# Side-chain replacements in a nanobody against a winged helix-turn-helix protein

The target was a winged helix-turn-helix domain-containing protein from Bacteroidota.

Target sequence: MNKKSIGTNAGIIWNLLNNNQRWNIKQLCKNSGLSEKEVYSAIGWLARENKIEIEKSSDGDEDFYLVIEYYF

Starting nanobody, numbered sequentially along the chain: EVQLVESGGGLVQAGGFLRLSCELRGSASLVYLEAWFRQAPGKEREFVAGMDFNGNTEEFVKGRFTISRDNAKSTVYLQMSSLKPEDTAIYFCARVDETYDGGVFTEKTYWGRGTQVTVSS

A model of the two together, with the target as the first chain:
């Protein structure tokens, strides 16, 4: 895993979460074909860009969904 | 290319209502923000209401203006009620699309040409 692959994997995760999707880590791994380490590093890339939210559920699981923040 | 086409403006008496429409034409991103702005003569353009692709809304004209969307028609609406002469302005719809390519996010902003709303006393 290197910088280029993290950026590529971020694109995979971003495209899976578009169209108003909300998924947990298991769903992201299953539907991306990426390992948990690869998914979390891609999420870190998206989080640095302010493109993803991480929301904890009551049982401690994390859900992920895309956001857009933009000033006109 | 993306085009935004506003309609539904016109002359209305105070206390009345209007529904503005903004139709999206062309191909667009699934990650976006849509908004309504207004500009009265001699004033700065101001935010009225917005809705992101997740359906979260922000409405600045409390209790009187509501933003909504019909995805099947690719149209966003501004429902205006209890209209006052101070609401007289050109109303513009706007959209920001977000894309990701080659490790880079790009935001593209589109504006409609506007529709006039005139509220008489």
């Amino acid at each position: 895993m290197n910088k280029k692959s993290i950026g590529t994997n971020a694109g995979i995760i971003w495209n899976l979460l578009n169209n108003n999707q909300r998924w947990n880590i298991k769903q992201l791994c299953k539907n991306s074909g990426l390992s948990e380490k690869e998914v979390y590093s891609a999420i870190g890339w998206l989080a640095r860009e302010n493109k993803i939210e991480i929301e904890k559920s009551s049982d401690g699981d994390e859900d992920f969904y895309l956001v857009i923040e933009y000033y006109f | 290319e993306v085009q935004l086409v506003e309609s539904g403006g016109g002359l209305v008496q105070a206390g009345g209502f209007l529904r503005l429409s903004c139709e999206l034409r062309g191909s667009a991103s699934l990650v976006y923000l849509e908004a309504w702005f207004r500009q009265a003569p001699g004033k700065e353009r101001e935010f009225v209401a917005g809705m992101d692709f997740n359906g979260n809304t922000e409405e600045f004209v409390k209790g009187r203006f509501t933003i909504s969307r019909d995805n099947a028609k690719s149209t966003v609406y501004l429902q205006m009620s209890s209209l006052k002469p101070e609401d007289t302005a050109i109303y513009f719809c706007a959209r920001v699309d977000e894309t990701y390519d080659g490790g880079v996010f790009t935001e593209k902003t589109y504006w409609g040409r506007g529709t006039q709303v005139t509220v008489s006393s």

All structures and effects on binding below were computed, and should be read as plausible estimates rather than measurements.

## Y32F+L33R

With Y32F+L33R in place, the target was predicted to be engaged far more weakly than by the parent, here the starting design. In CDR1, Y32 had only grazed target I68, whereas L33 had rested against target I68 and F72. The variant could not be placed reliably on the target, plausibly because arginine brought a charge into that nonpolar contact.

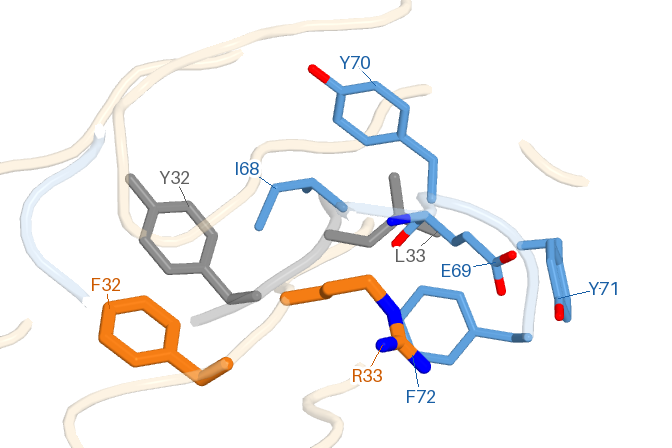
Y32F+L33R near target I68, Y70 and F72, with old side chains in gray, new ones in orange and target residues in blue. The close-ups each come from a single predicted structure, whose polar contacts are dashed; the text counts only contacts that most of the models share.

## Y32F+F105K

There was reason to expect much weaker binding from Y32F+F105K. In CDR3, F105 had lain against target W14, L46, E49 and K51. Lysine offered no ring to cover that surface, and no dependable binding mode emerged. Since the peripheral Y32F was present again, it could not be cleared of a role.

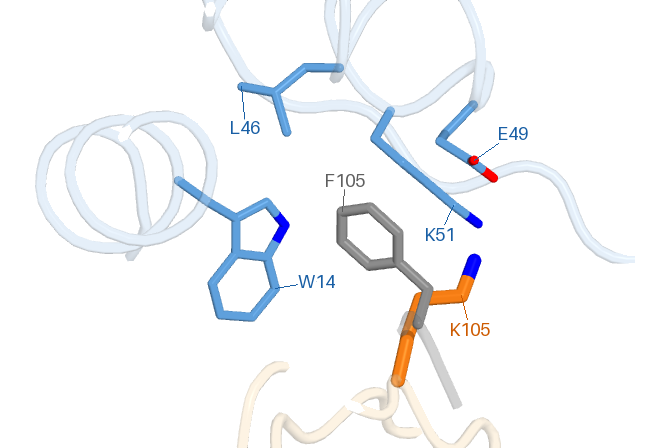
F105K overlaid on the parent's pose, beside target W14, L46, E49 and K51.

## V31S+F53Y

Predicted binding after V31S+F53Y was greatly reduced. Binder V31 had contacted target W14 and N18, and F53 in CDR2 had covered target L66, V67 and I68. Both replacements added a hydroxyl near nonpolar groups, where shedding water may have been costly, but the variant's placement was too uncertain to confirm this.

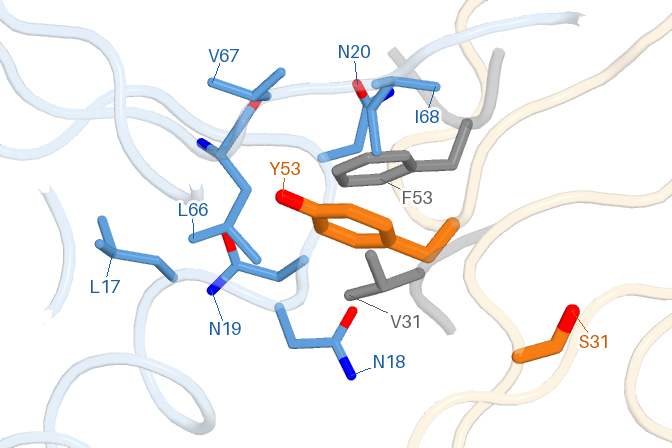
V31S+F53Y with target N18, L66, V67 and I68.

## L30R+A94L

When L30R+A94L was tried, modelled binding dropped steeply. Binder L30 had leaned on target N18 and N19, while the small A94, at the base of CDR3, had met target F72. Leucine at 94 may have crowded that ring, although no trustworthy complex was available to separate the two effects.

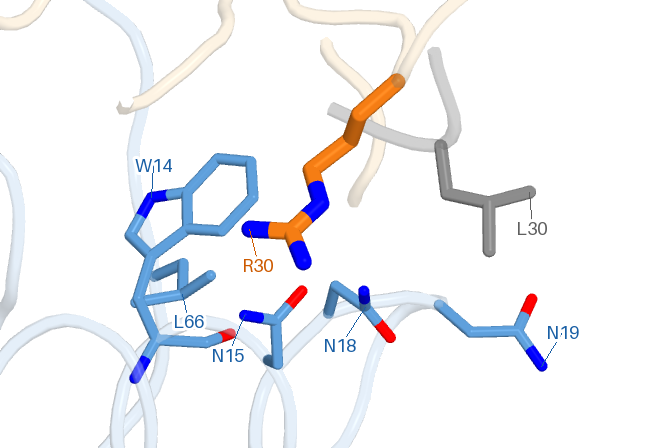
L30R superimposed on the parent's pose, near target W14, N18 and N19.

## F53L+T99I

Given F53L+T99I, the nanobody was expected to bind far worse. T99 in CDR3 had merely brushed target W14, so the likelier cause was the loss of the F53 ring from target L66, V67 and I68. Leucine is also hydrophobic but lacks a broad, flat face. The variant's own contacts remained unresolved.

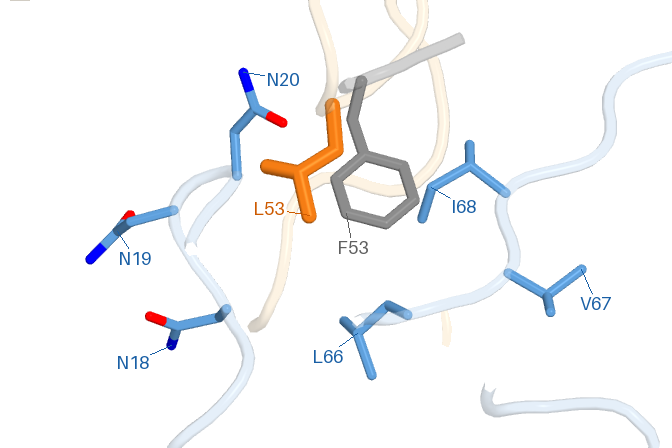
F53L beside target L66, V67 and I68.

## L33W+E98I

With L33W+E98I in place, the target was predicted to be engaged about as well as by the parent. W33 kept the contacts with target I68 and F72 and added Y70. In CDR3, I98 still touched target I68 but gave up the glutamate's packing and salt bridge with target K51. Binder E107 also lost its bridge to that lysine, while binder F53 and V96 left target V67 and Y70, respectively. Gains and losses apparently cancelled, and the parent was retained.

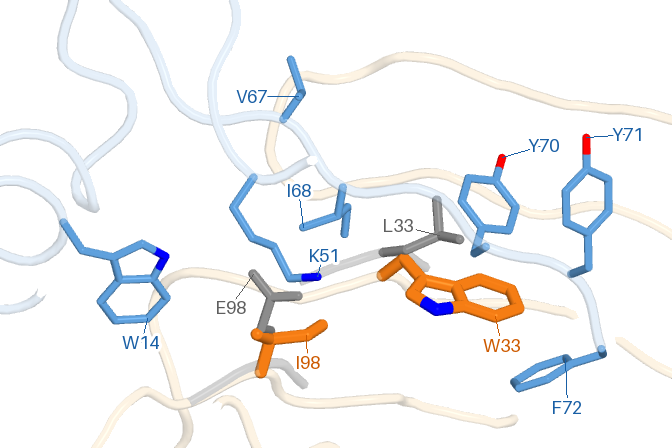
L33W+E98I among target K51, I68, Y70 and F72.

## S29T+V96L

There was reason to expect weaker binding from S29T+V96L. Binder position 29 lost only a marginal contact with target W14. V96 in CDR3 had fitted against target Y70 and F72, whereas the longer leucine met I68, Y71 and F72. Target Y70 now lay against binder L33 and F47, losing its contact with E107 and its hydrogen bond to T109. The extra bulk seemed to have rearranged the fit of the target's aromatic tail.

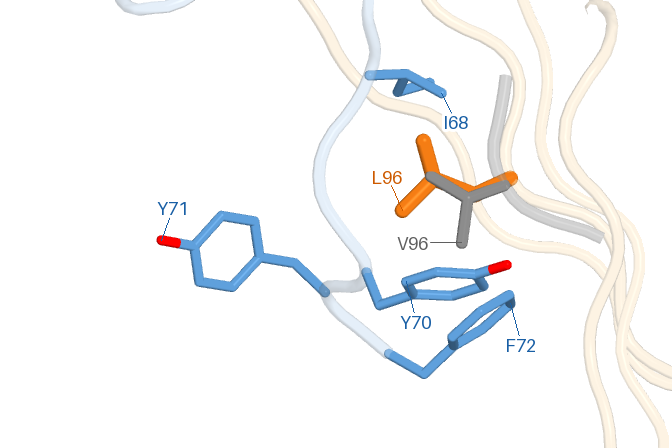
V96L with target I68, Y70, Y71 and F72.

## E98V+G103S

Predicted binding after E98V+G103S was improved, and this variant became the parent. V98 gave up the salt bridge but still packed against target K51 and I68, while S103, like the glycine before it, only skimmed target W45. Binder L33 traded target I68 for Y70, and binder E107 and T109 lost their packing against target Y70 and F72, respectively.

The salt bridge from position 98 thus appeared dispensable. Valine may have supplied similar packing without the cost of desolvating a carboxylate, though serine could also have helped by restraining the loop.

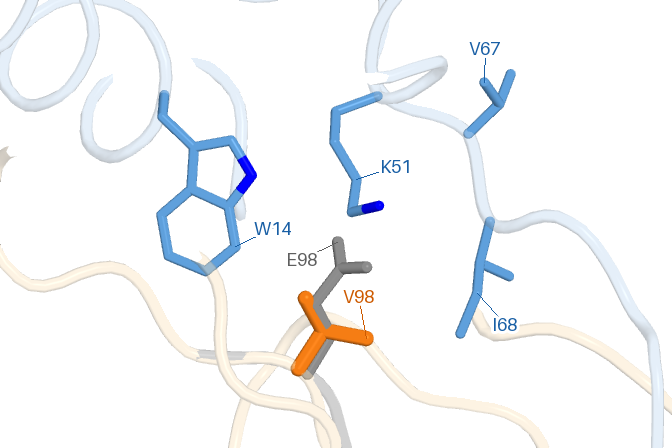
E98V near target W14, K51 and I68.

## F53W+F105L

When F53W+F105L was tried, modelled binding fell sharply, and no reliable arrangement was found. The ring facing target L66, V67 and I68 was enlarged, and the ring facing target W14, L46, E49 and K51 was removed. Either change of shape could have spoiled the fit, even though both positions stayed hydrophobic.

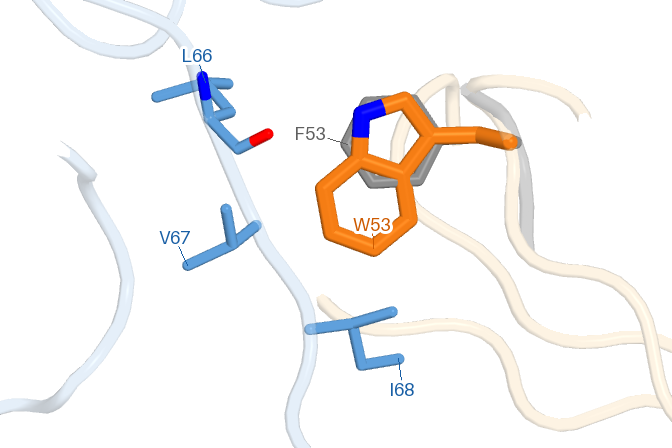
F53W overlaid on the parent's pose, against target L66, V67 and I68.

## F53L+E107L

Given F53L+E107L, the nanobody was expected to bind much more weakly. The replacements removed both the ring covering target L66 to I68 and the remaining salt bridge to target K51. The variant had no well-defined position, and because F53L had already accompanied a large loss, the value of the bridge remained unknown.

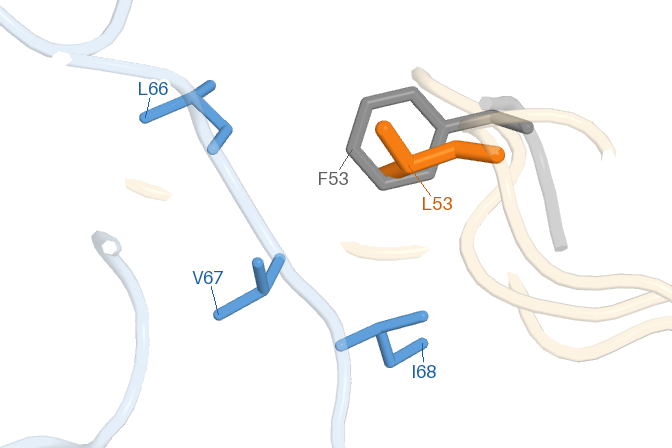
F53L set onto the parent's pose, with target L66, V67 and I68.

## T99M+F105N

With T99M+F105N in place, predicted engagement was far poorer than the parent's, and the docking was uncertain. Binder T99 had scarcely reached target W14, which pointed to position 105 as the likelier cause. A small, polar asparagine probably could not replace a phenyl ring against target W14 and L46.

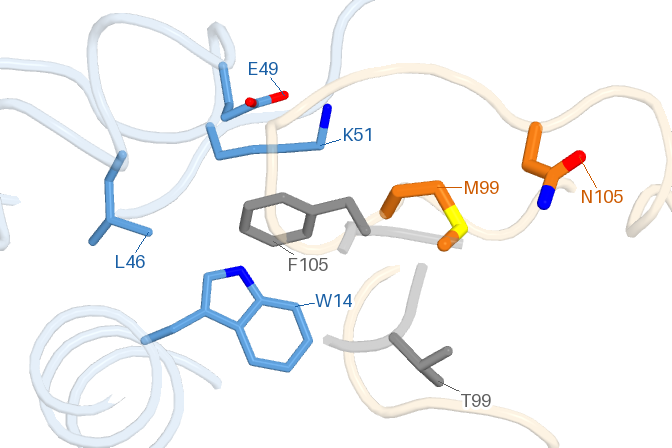
T99M+F105N superimposed on the parent's pose, near target W14, L46, E49 and K51.

## F53Y+T99N

There was reason to expect that F53Y+T99N weakened binding. Y53 held on to target I68 but lost L66 and V67, and N99 lost the threonine's faint contact with target W14. New contacts from binder V31, V98 and W111 to target I68, W14 and F72, respectively, did not make up the difference. A single hydroxyl may have been enough to displace the ring.

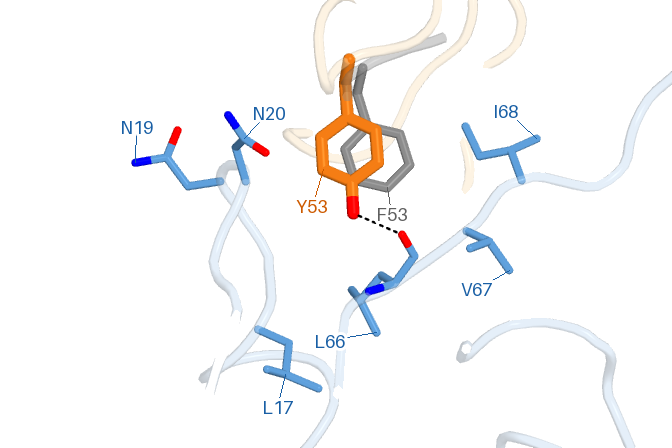
F53Y near target N20, L66, V67 and I68.

## G102D+F105W

Computed binding after G102D+F105W was reduced. W105 preserved the contacts with target W14, L46, E49 and K51, consistent with a milder loss than in the variants lacking a ring there. Binder G102 had formed a backbone-to-backbone hydrogen bond with target T8, whereas D102 made no stable contact. The loop may have needed glycine's flexibility, though tryptophan's bulk could also have contributed.

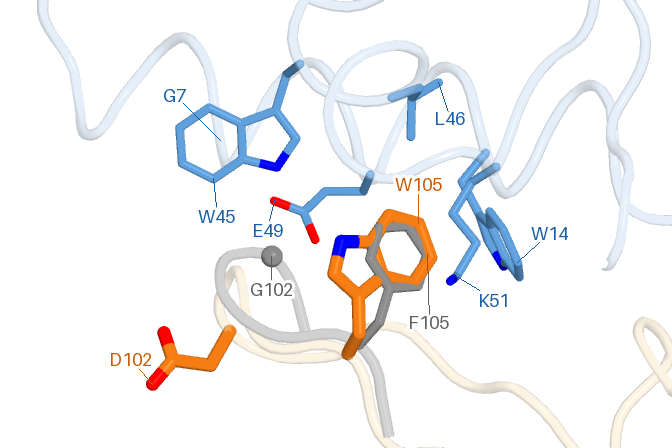
G102D+F105W with target G7, W14, W45 and L46.

## L30K+E34Q

When L30K+E34Q was tried, modelled binding rose, and both CDR1 replacements were carried forward. K30 lay against target N18 and N19 as leucine had, and position 34 had no persistent target contact before or after. Binder E107 and T109 regained their packing against target Y70 and F72, respectively. Lysine may have suited this polar patch, but the local contacts did not explain the gain.

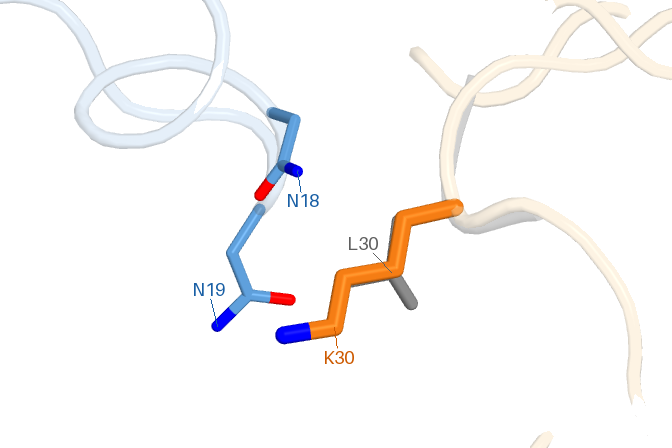
L30K beside target N18 and N19.

## N54F+A94L

Given N54F+A94L, the nanobody was expected to bind far worse than its parent. In CDR2, N54 had hydrogen-bonded to the backbone of target L66; the phenyl ring could not, and rested on target N20. L94 touched target Y70 as well as F72, and binder V96 lost its hold on F72. Binder K30 and F53 also left target N18 and V67, respectively, while binder V31 and F47 gained contacts. Both the missing hydrogen bond and crowding at 94 were plausible causes.

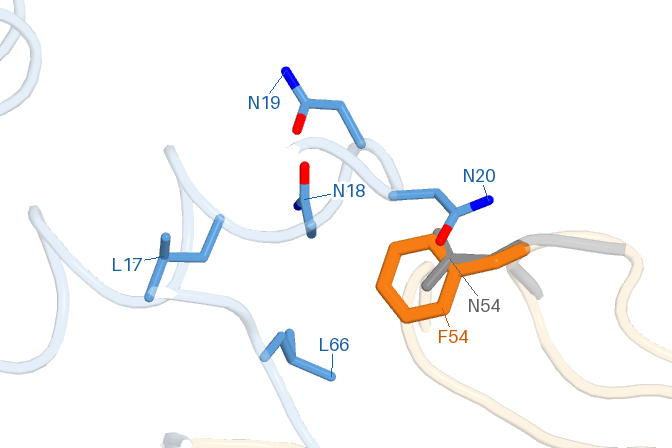
N54F near target N20 and L66, with the parent laid onto the variant's pose.

## N56D+S103N

With N56D+S103N in place, the target was predicted to be engaged better than by the parent, and both replacements were kept. Position 56 in CDR2 made no lasting target contact in either form. Where S103 had hardly reached target W45, N103 packed against target G7 and W45 and hydrogen-bonded to the backbone of target K4 and T8, although binder Y100 lost contact with target A10. The longer amide offered the likeliest explanation, but an effect of the new charge at 56 was not excluded.

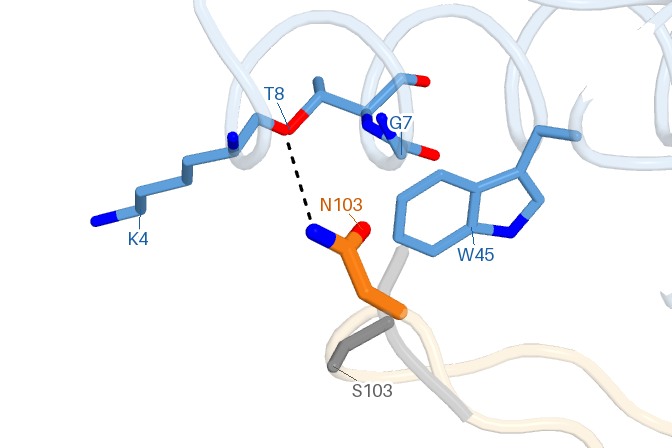
S103N with target K4, G7, T8 and W45.

## The resulting design

The best design carried L30K+E34Q+N56D+E98V+G103N. It was predicted to bind far better than the starting nanobody, through a confidently modelled interface.

Final sequence: EVQLVESGGGLVQAGGFLRLSCELRGSASKVYLQAWFRQAPGKEREFVAGMDFNGDTEEFVKGRFTISRDNAKSTVYLQMSSLKPEDTAIYFCARVDVTYDGNVFTEKTYWGRGTQVTVSS

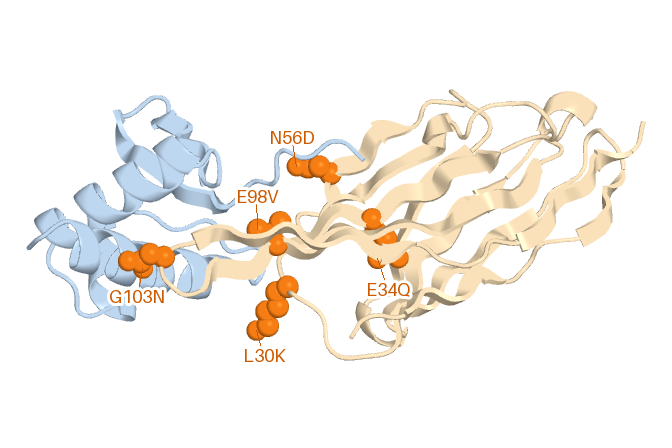
The whole final complex, with the target in pale blue, the binder in pale orange and side chains that differ from the start as orange spheres.

## What the predictions favored

Because replacements came in pairs, preferences at single positions were inferences. The most consistent was for phenylalanine at binder 53, over target L66 to I68, and at binder 105, against target W14, L46, E49 and K51. Around target Y70 and F72, the predictions favored compact nonpolar residues at binder 94 and 96, supported by binder L33, A35, F37 and T109. Valine suited binder 98, with binder E107 retaining a salt bridge to target K51.

The favored polar contacts largely addressed the target's backbone, through asparagines at binder 54 and 103 and the untested Y100, with glycine kept at 102. The changes to avoid were replacing either key phenylalanine, adding bulk at 94 or 96, putting a charge at 33, and giving up hydrogen bonds to the target's backbone.